Side-chain requirements of a minibinder for a Shimia dehydratase domain

The site on this FAS1-like dehydratase domain-containing protein from Shimia posed a mixed chemical problem. A binder had to satisfy the backbone hydrogen-bonding groups of an exposed strand, cover a largely apolar helical surface, and accommodate a loop in which leucines lay among charged residues.

Target sequence: MGIFDRSTEGHVTPPVEVTLERGAIAFFAETIGEADPVHLDADAAQAAGHPDVLAPATYAVVVGTFAGQKAARQDQPDLLTLINGDLRVLLHGTEAYDYHGPMYAGDTVSVQNEVTGFSDPKGGKLEIAHVTTRITHAERGPIVTATRGIIHRLG

Starting minibinder, 67 residues: MRVEFYSGEEDDVFYSSISDRVRLVIARSLEQLYKFVEKNGRRIYMYTQLKDKDGDPYYEAILVRNN

Computed backbone of the complex, before any changes:
């Protein structure tokens, strides 16, 4: 009965590398009103003990978007297409971010998605795809884990 | 560290409020995205055109505000 392609359970997307650029971080930080100069100016960040401009935590969504754009240029299907998601029956889903450590200008991080499972709550009137997005650094390990539930209304 | 967020739907635009200043949004057309932005007083920081399962375009966008 469900619409999602459940054969994708356990699928892990190829890693996509994203390099964080000082100017892009500073522009984002200024745009969202971050006043702390560690997000804007390398000298200020270094004086505060950071290796370079510190990305705001929410910059993770920009990194994810860059990764998606890069994956698309490599002809990788986006996540919704991968799981056969149908926007016509989509409900608002769930999303949670766990921040494990910082990102700085000059970092190269790896972004991957994993389809962790599917569930059929409300007696199958809803269909949920469970997806985890991981941003990792080769040396420092996990940076961000985003856990999402993508929901179809069936019935 | 956990970040508080919530999701919703308005005028066929689906969103997650990543913070009080940052939203991730899915829209079926740029027209719908711009209408949502105009109504909600945010700015488009960036967007990506993607294709749905039928090959039709849709858009993932980051919306931001300073206040």
């Amino acid at each position: 009965m469900g619409i999602f392609d459940r054969s994708t359970e356990g699928h892990v997307t190829p890693p996509v590398e994203v390099t964080l650029e000082r100017g892009a971080i500073a522009f984002f930080a200024e745009t969202i009103g971050e006043a702390d100069p560690v997000h804007l100016d390398a000298d200020a960040a270094q004086a505060a003990g950071h290796p370079d401009v510190l990305a705001p935590a929410t910059y993770a969504v920009v990194v994810g978007t860059f990764a998606g754009q890069k994956a698309a240029r490599q002809d990788q299907p986006d996540l919704l297409t991968l799981i056969n998601g149908d926007l016509r029956v989509l409900l608002h889903g769930t999303e949670a971010y766990d921040y494990h450590g910082p990102m700085y200008a000059g970092d190269t991080v790896s972004v991957q998605n994993e389809v962790t499972g599917f569930s059929d709550p409300k007696g199958g009137k809803l269909e949920i795809a469970h997806v985890t997005t991981r941003i990792t650094h080769a040396e420092r390990g996990p940076i961000v884990t985003a856990t999402r539930g993508i929901i179809h209304r069936l019935g | 560290m956990r970040v508080e967020f919530y999701s919703g739907e308005e005028d066929d635009v689906f969103y997650s409020s990543i913070s009080d200043r940052v939203r991730l949004v899915i829209a079926r057309s740029l027209e719908q995205l711009y209408k949502f932005v105009e109504k909600n007083g945010r700015r488009i920081y960036m967007y990506t055109q993607l294709k749905d399962k039928d090959g039709d375009p849709y858009y993932e966008a980051i919306l931001v505000r300073n206040n």

Every structure here was modelled, and every effect on binding came from calculation rather than experiment. Each mutant was made from and compared with the parent, the best design at that point. Target residues are labelled as such, and all others belong to the binder.

In the starting model, the binder's first strand paired with target Y97 and Y99. Y45, M46, I62 and V64 lay against the target's helices, while F14 and Y58 met leucines in and around its loop.

1. M1V+R21M was predicted to be about level with the parent and was not kept. Valine preserved the first strand's hydrogen bond to target Y99, which involved only backbone atoms. In a binder loop, M21 still touched target I32 but lacked the arginine's hydrogen bonds to the backbone of target I32 and G33, suggesting that these contributed little.

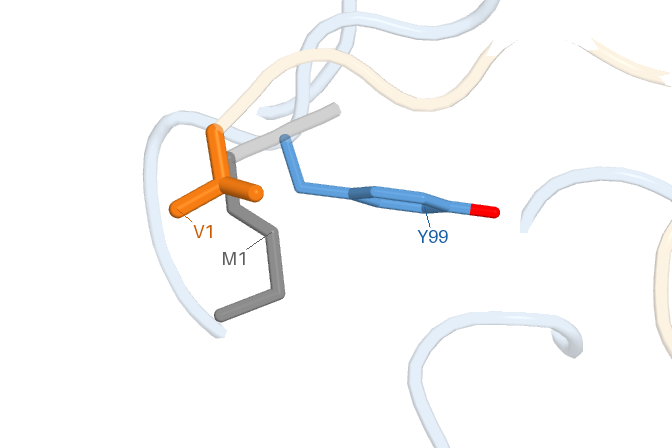
M1V beside target Y99, with the old side chain in gray, the new one in orange and the target residue in blue. These views use one predicted model apiece and draw its polar contacts as dashes; the text follows the consensus of the predictions, so the two can differ.

2. Once S7T+Y15W+T48V was introduced, binding was expected to increase, and this mutant became the parent. On the fifth strand, V48 gave up a hydrogen bond to target Q69 and rested against both target T65 and Q69. On the second, T7 kept the bond to the backbone of target G93, while W15 on the third made no lasting contact. Elsewhere, L24 reached target V61, and E9 and E60 formed hydrogen bonds to the target H92 backbone and target T65, respectively. Apolar packing and threonine's preference for strands may have helped, but no substitution could be credited alone.

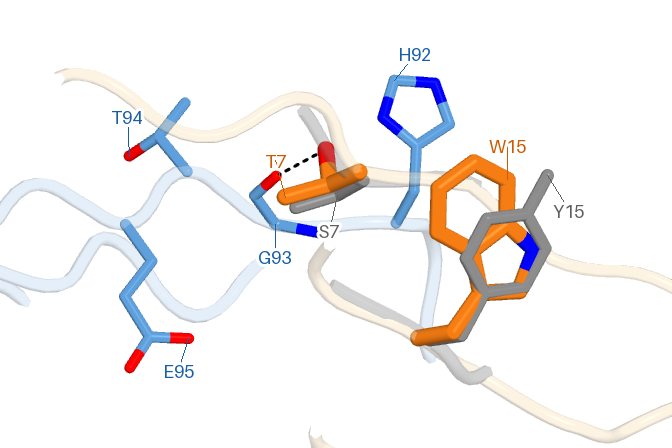
S7T and Y15W with target H92, G93, T94 and E95.

3. M1W+E4H+N66L, applied to this parent, yielded a much looser predicted binder. In the parent, M1 and E4 lay along target Y99 and A96, and the loop residue N66 touched target I32. The mutant could not be placed reliably on the target, so the cause remained unresolved.

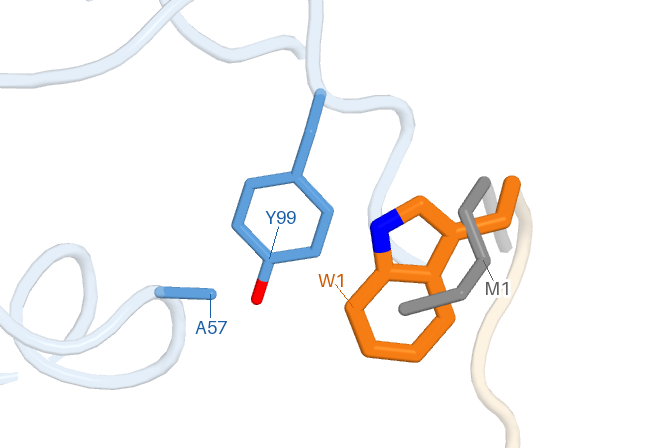
M1W with target A57 and Y99.

4. When R2M+S19P+Y58W was put into the binder, predicted affinity fell sharply. M2 lost the salt bridge to target D98, and W58, on the sixth strand, retained contact with target L80 and L87 but not the hydrogen bond to target D78. The binder shifted, and M1 and V3 no longer paired with the target strand. P19 scarcely reached the target, but proline lacks an amide hydrogen and may have distorted the third strand.

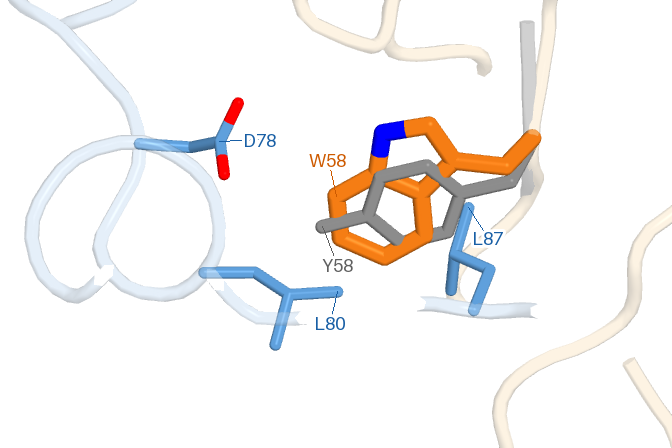
Y58W with target D78, L80 and L87.

5. F14T+R21K+Y58A was predicted to bind far more loosely than the parent, and no dependable arrangement of the complex emerged. F14 had covered target L90 and L91, Y58 had engaged target D78, L80 and L87, and R21 had bonded to the backbone of target I32. Removing both aromatic rings plausibly left the target's leucines poorly covered.

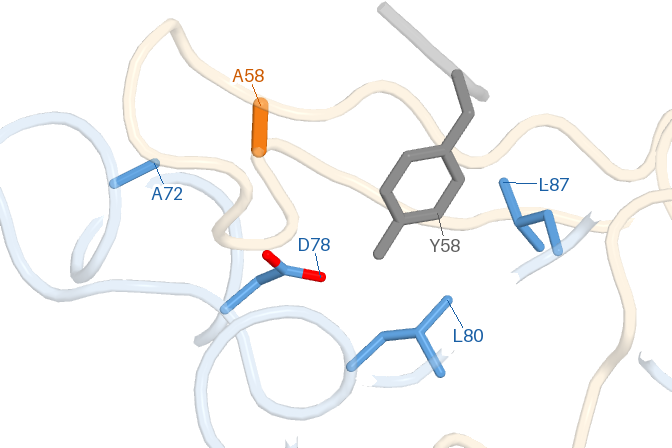
Y58A laid onto the parent's pose, with target A72, D78, L80 and L87.

6. With K51L+E60Y in place, binding was expected to decrease greatly. On the fifth strand, L51 maintained the backbone hydrogen bond to target T81, while on the sixth, Y60 replaced a hydrogen bond to target T65 with packing. E9 lost its bond to target H92 and V22 left target I32, although T7 and R21 gained contacts. These mixed changes did not readily explain so large a decline.

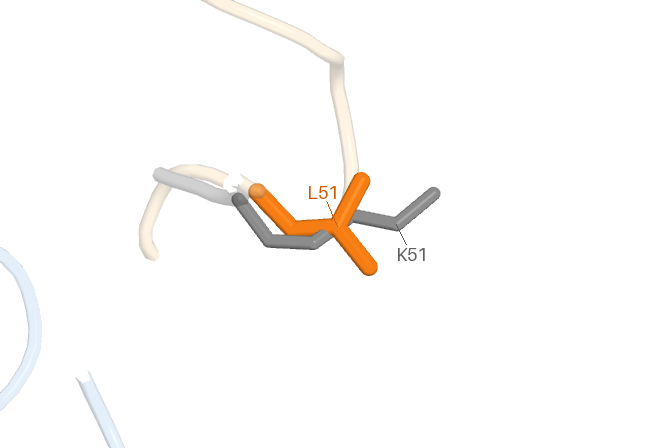
K51L, with no target residue near enough to be drawn.

7. F14W+L24P+E60D gave a binder modelled as much looser than the parent. W14 added contact with target L87 and a hydrogen bond to the backbone of target L90, whereas the shorter D60 hardly reached target T65. P24 still touched target V61, but Y45 lost target V62 and I62 lost target T65. Proline in the fourth strand may have disturbed the sheet enough to outweigh any benefit from tryptophan.

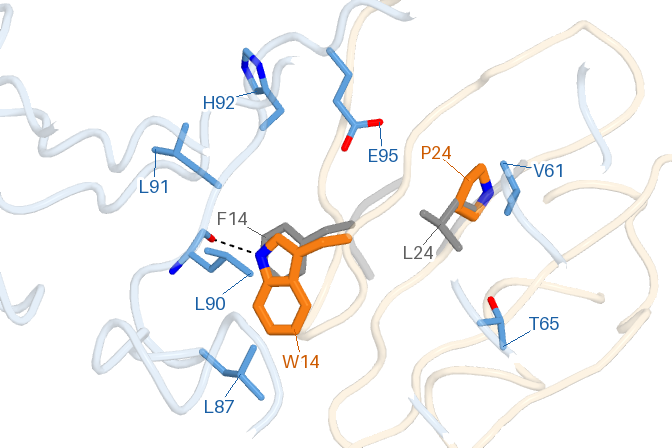
F14W and L24P with target V61, T65, L87, L90 and L91.

8. On introducing V22L+I62T, computed affinity dropped steeply, and the binder's position became uncertain. In the parent, V22 on the fourth strand fitted among target F28, I32 and T58, and I62 on the sixth lay against target V61, V62 and T65. Leucine may have crowded this largely apolar patch, and threonine would have brought less bulk and a hydroxyl that is costly to bury.

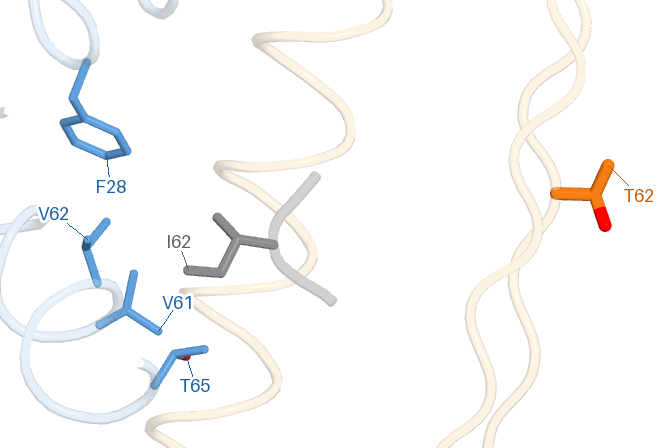
I62T superposed on the parent's pose, with target F28, V61, V62 and T65.

9. Y45R+I62T, applied to the parent, yielded far weaker predicted binding and no trustworthy model of the complex. The ring of Y45, on the fifth strand, had nestled against target F27, F28, T31 and V62, where a charge would probably be poorly accommodated. Because I62T was again present, arginine's share of the loss was unknown.

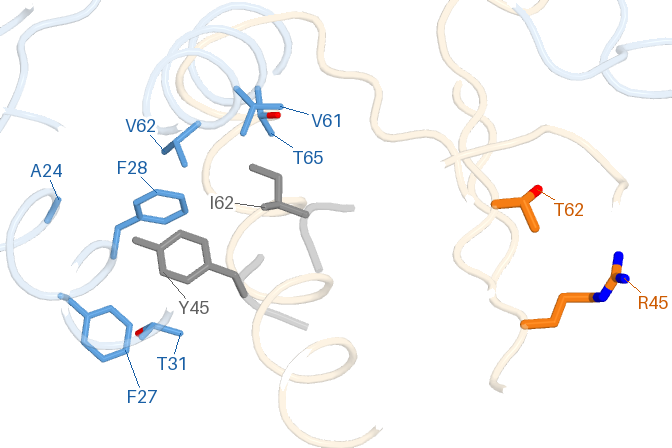
Y45R and I62T laid onto the parent's pose, with target F27, F28, T31, V61 and V62.

10. When the binder carried E4R+Y58H, modelled affinity fell markedly. H58 kept a hydrogen bond to target D78 and contact with target L87, but no longer packed against target D78 or L80. R4 only grazed target A96, and L24 and K53 also lost contacts. The hydrogen bond alone may therefore have been a poor replacement for tyrosine's fuller fit, although E4R could have contributed.

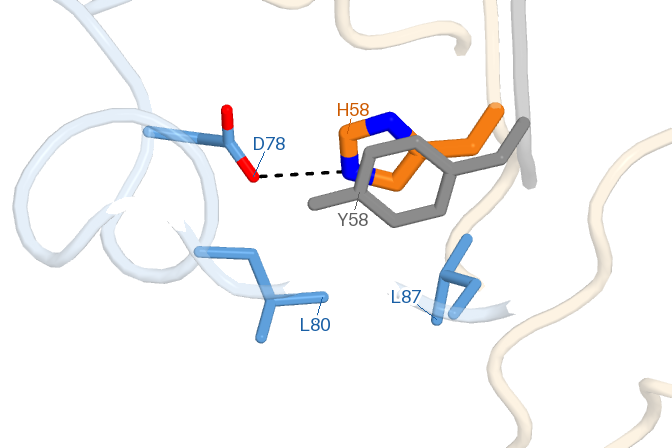
Y58H with target D78, L80 and L87.

11. R28P+Y45F was computed to be practically indistinguishable from the parent, which was retained. F45 touched the same target residues as tyrosine, implying that the ring mattered more than its hydroxyl. Proline at loop position 28 gave up contact with target L87 at no evident net cost.

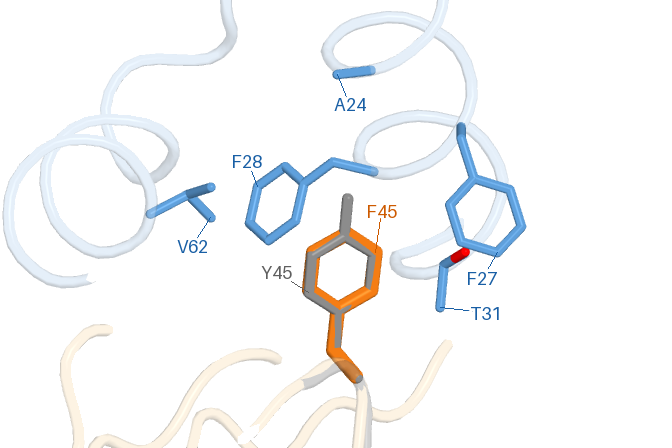
Y45F with target A24, F27, F28, T31 and V62.

12. Once E9D+L50F was made, binding was expected to stay level, and the parent was again kept. On the second strand, D9 preserved the bond to the backbone of target H92 and also bonded to its side chain. On the fifth, F50 extended beyond target D78 to target G68 and A72. The added contacts thus brought no evident advantage.

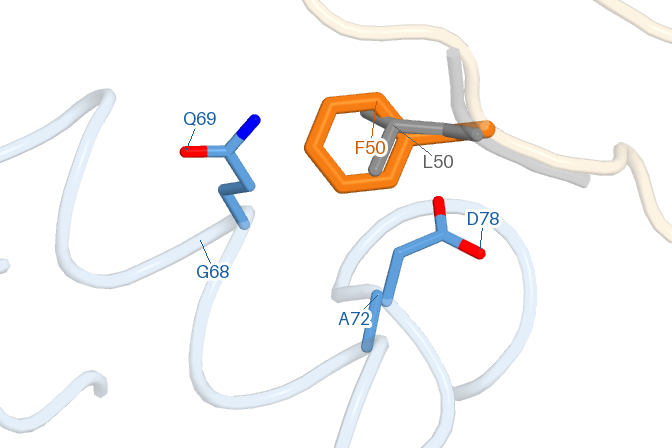
L50F with target G68, Q69, A72 and D78.

13. F14L+K53Q+Y58E produced a much weaker predicted binder whose placement was unreliable. Glutamate at position 58 would have removed the ring from target L80 and L87 and set a negative charge beside target D78, a plausible cause. The parent's contacts from loop residue K53 to target N84, G85 and D86, and from F14 to target L90 and L91, were also at stake.

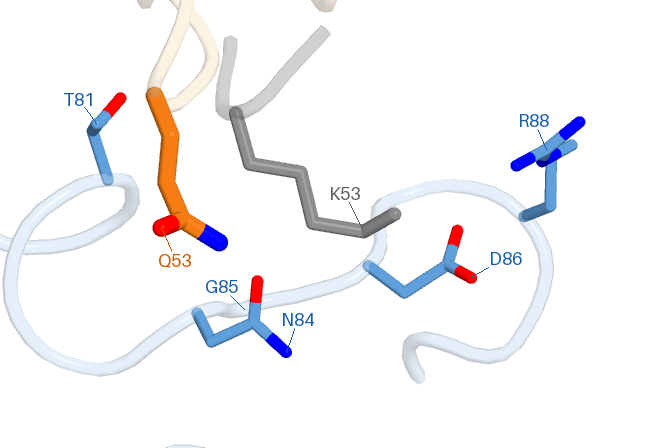
K53Q superposed on the parent's pose, with target N84, G85, D86 and R88.

14. When V22T+M46I was introduced, predicted affinity declined greatly, with no well-defined binding mode. Threonine resembles valine in shape but would have presented a hydroxyl near target F28 and I32. On the fifth strand, branched isoleucine may have been unable to follow methionine's flexible path across target T65 and F66. Either change could have been responsible.

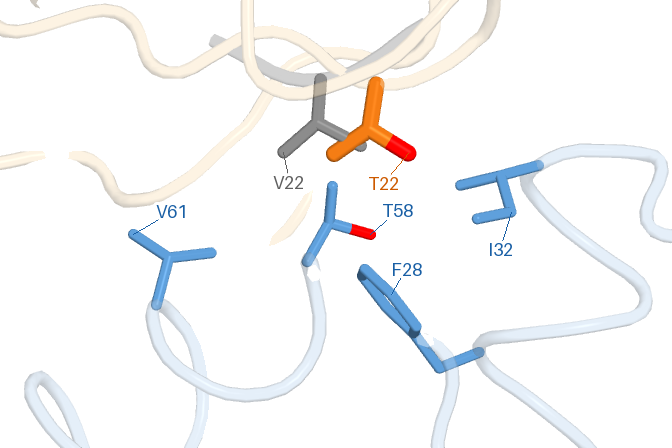
V22T laid onto the parent's pose, with target F28, I32, T58 and V61.

15. R2N+K51R+R65Y was modelled as far looser than the parent. N2 lost the salt bridge to target D98, and nearby E4 left target A96, with further losses at E9 and L24. R51 kept the backbone bond to target T81, and Y65 forfeited only a glancing contact. As with R2M, the result suggested, without isolating the effect, that the salt bridge helped secure the first strand.

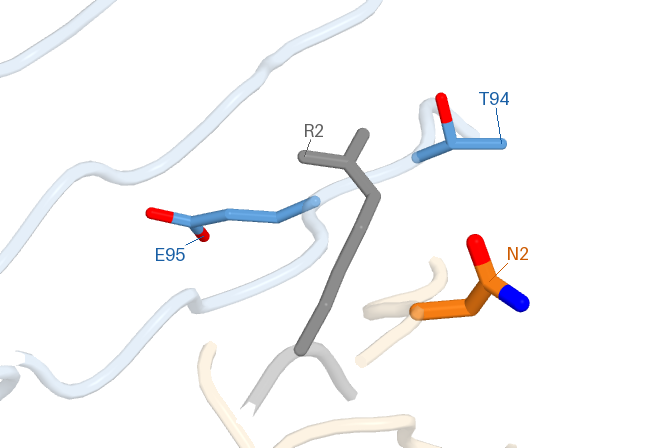
R2N with target T94 and E95, the parent laid onto the mutant's pose.

16. With E9K+F14L in place, binding was expected to increase, and this mutant became the parent. K9 bonded to the backbone of target L90, whereas glutamate had bonded to that of target H92. L14 still covered target L90 and L91 and now touched target H92. Lysine's reach toward a backbone carbonyl and leucine's compact shape may together have suited this loop. The gain came despite losing the bond from E60 to target T65, and it suggested that F14L was not the main liability in mutant 13.

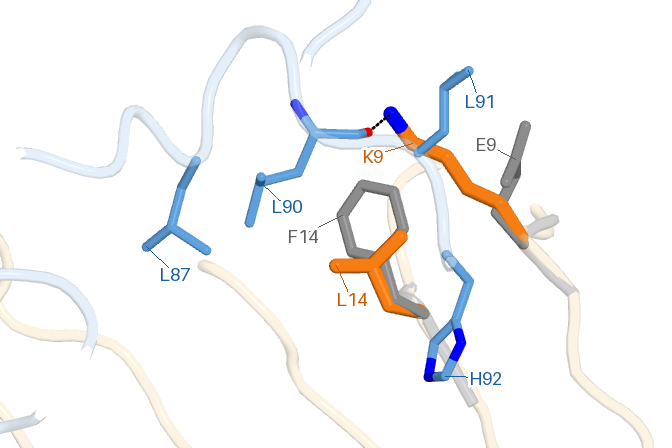
F14L and E9K with target L87, L90, L91 and H92.

17. I18V+Y58R+N66Y, applied to the new parent, yielded much looser predicted binding and no credible docked structure. Valine shortened a third-strand side chain that had met target T58 and V61, and tyrosine added bulk beside target I32. Arginine could in principle have paired with target D78, but may have fitted the neighbouring leucines poorly. These effects could not be separated.

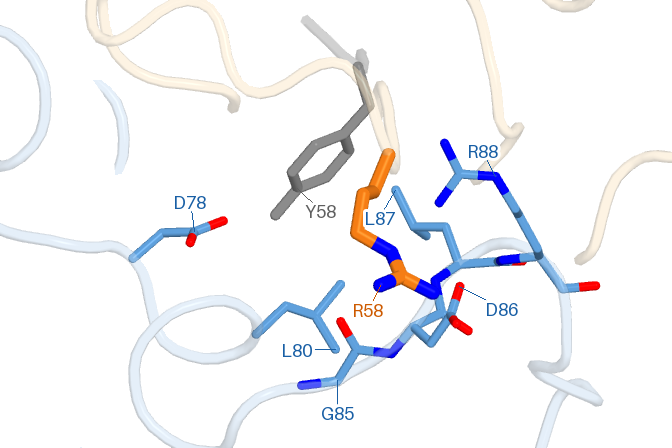
Y58R superposed on the parent's pose, with target D78, L80, L87 and R88.

The best design was mutant 16, which carried S7T+E9K+F14L+Y15W+T48V relative to the start. Its interface was modelled with confidence, and it was predicted to bind far better than the starting design.

Final sequence: MRVEFYTGKEDDVLWSSISDRVRLVIARSLEQLYKFVEKNGRRIYMYVQLKDKDGDPYYEAILVRNN

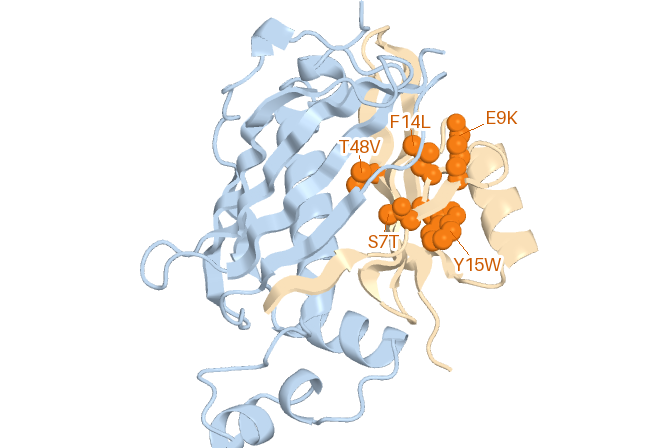
The final complex, with the target in pale blue, the binder in pale orange and side chains differing from the start as orange spheres.

Along the target's exposed strand, the predictions favoured backbone pairing from binder positions 1, 3 and 5 to target Y99, Y97 and E95, with arginine at position 2 opposite target D98. Over the helices, they favoured closely fitted apolar side chains at V22, M46, V48 and I62, and an aromatic ring at position 45, where tyrosine and phenylalanine appeared equivalent. Around the loop, they favoured T7 and K9 as partners for the target backbone, L14 against target L90 and L91, and Y58, which combined a hydrogen bond to target D78 with cover for target L80 and L87. D54 and D56 complemented target R88 in the model but were never varied.

The predictions disfavoured mutants that put polar or charged groups on the apolar helical patch, placed proline within a strand, or replaced R2 or Y58. Because substitutions always came in combination, each positional preference remained an inference, best supported where it recurred with different accompanying changes, as it did for Y58.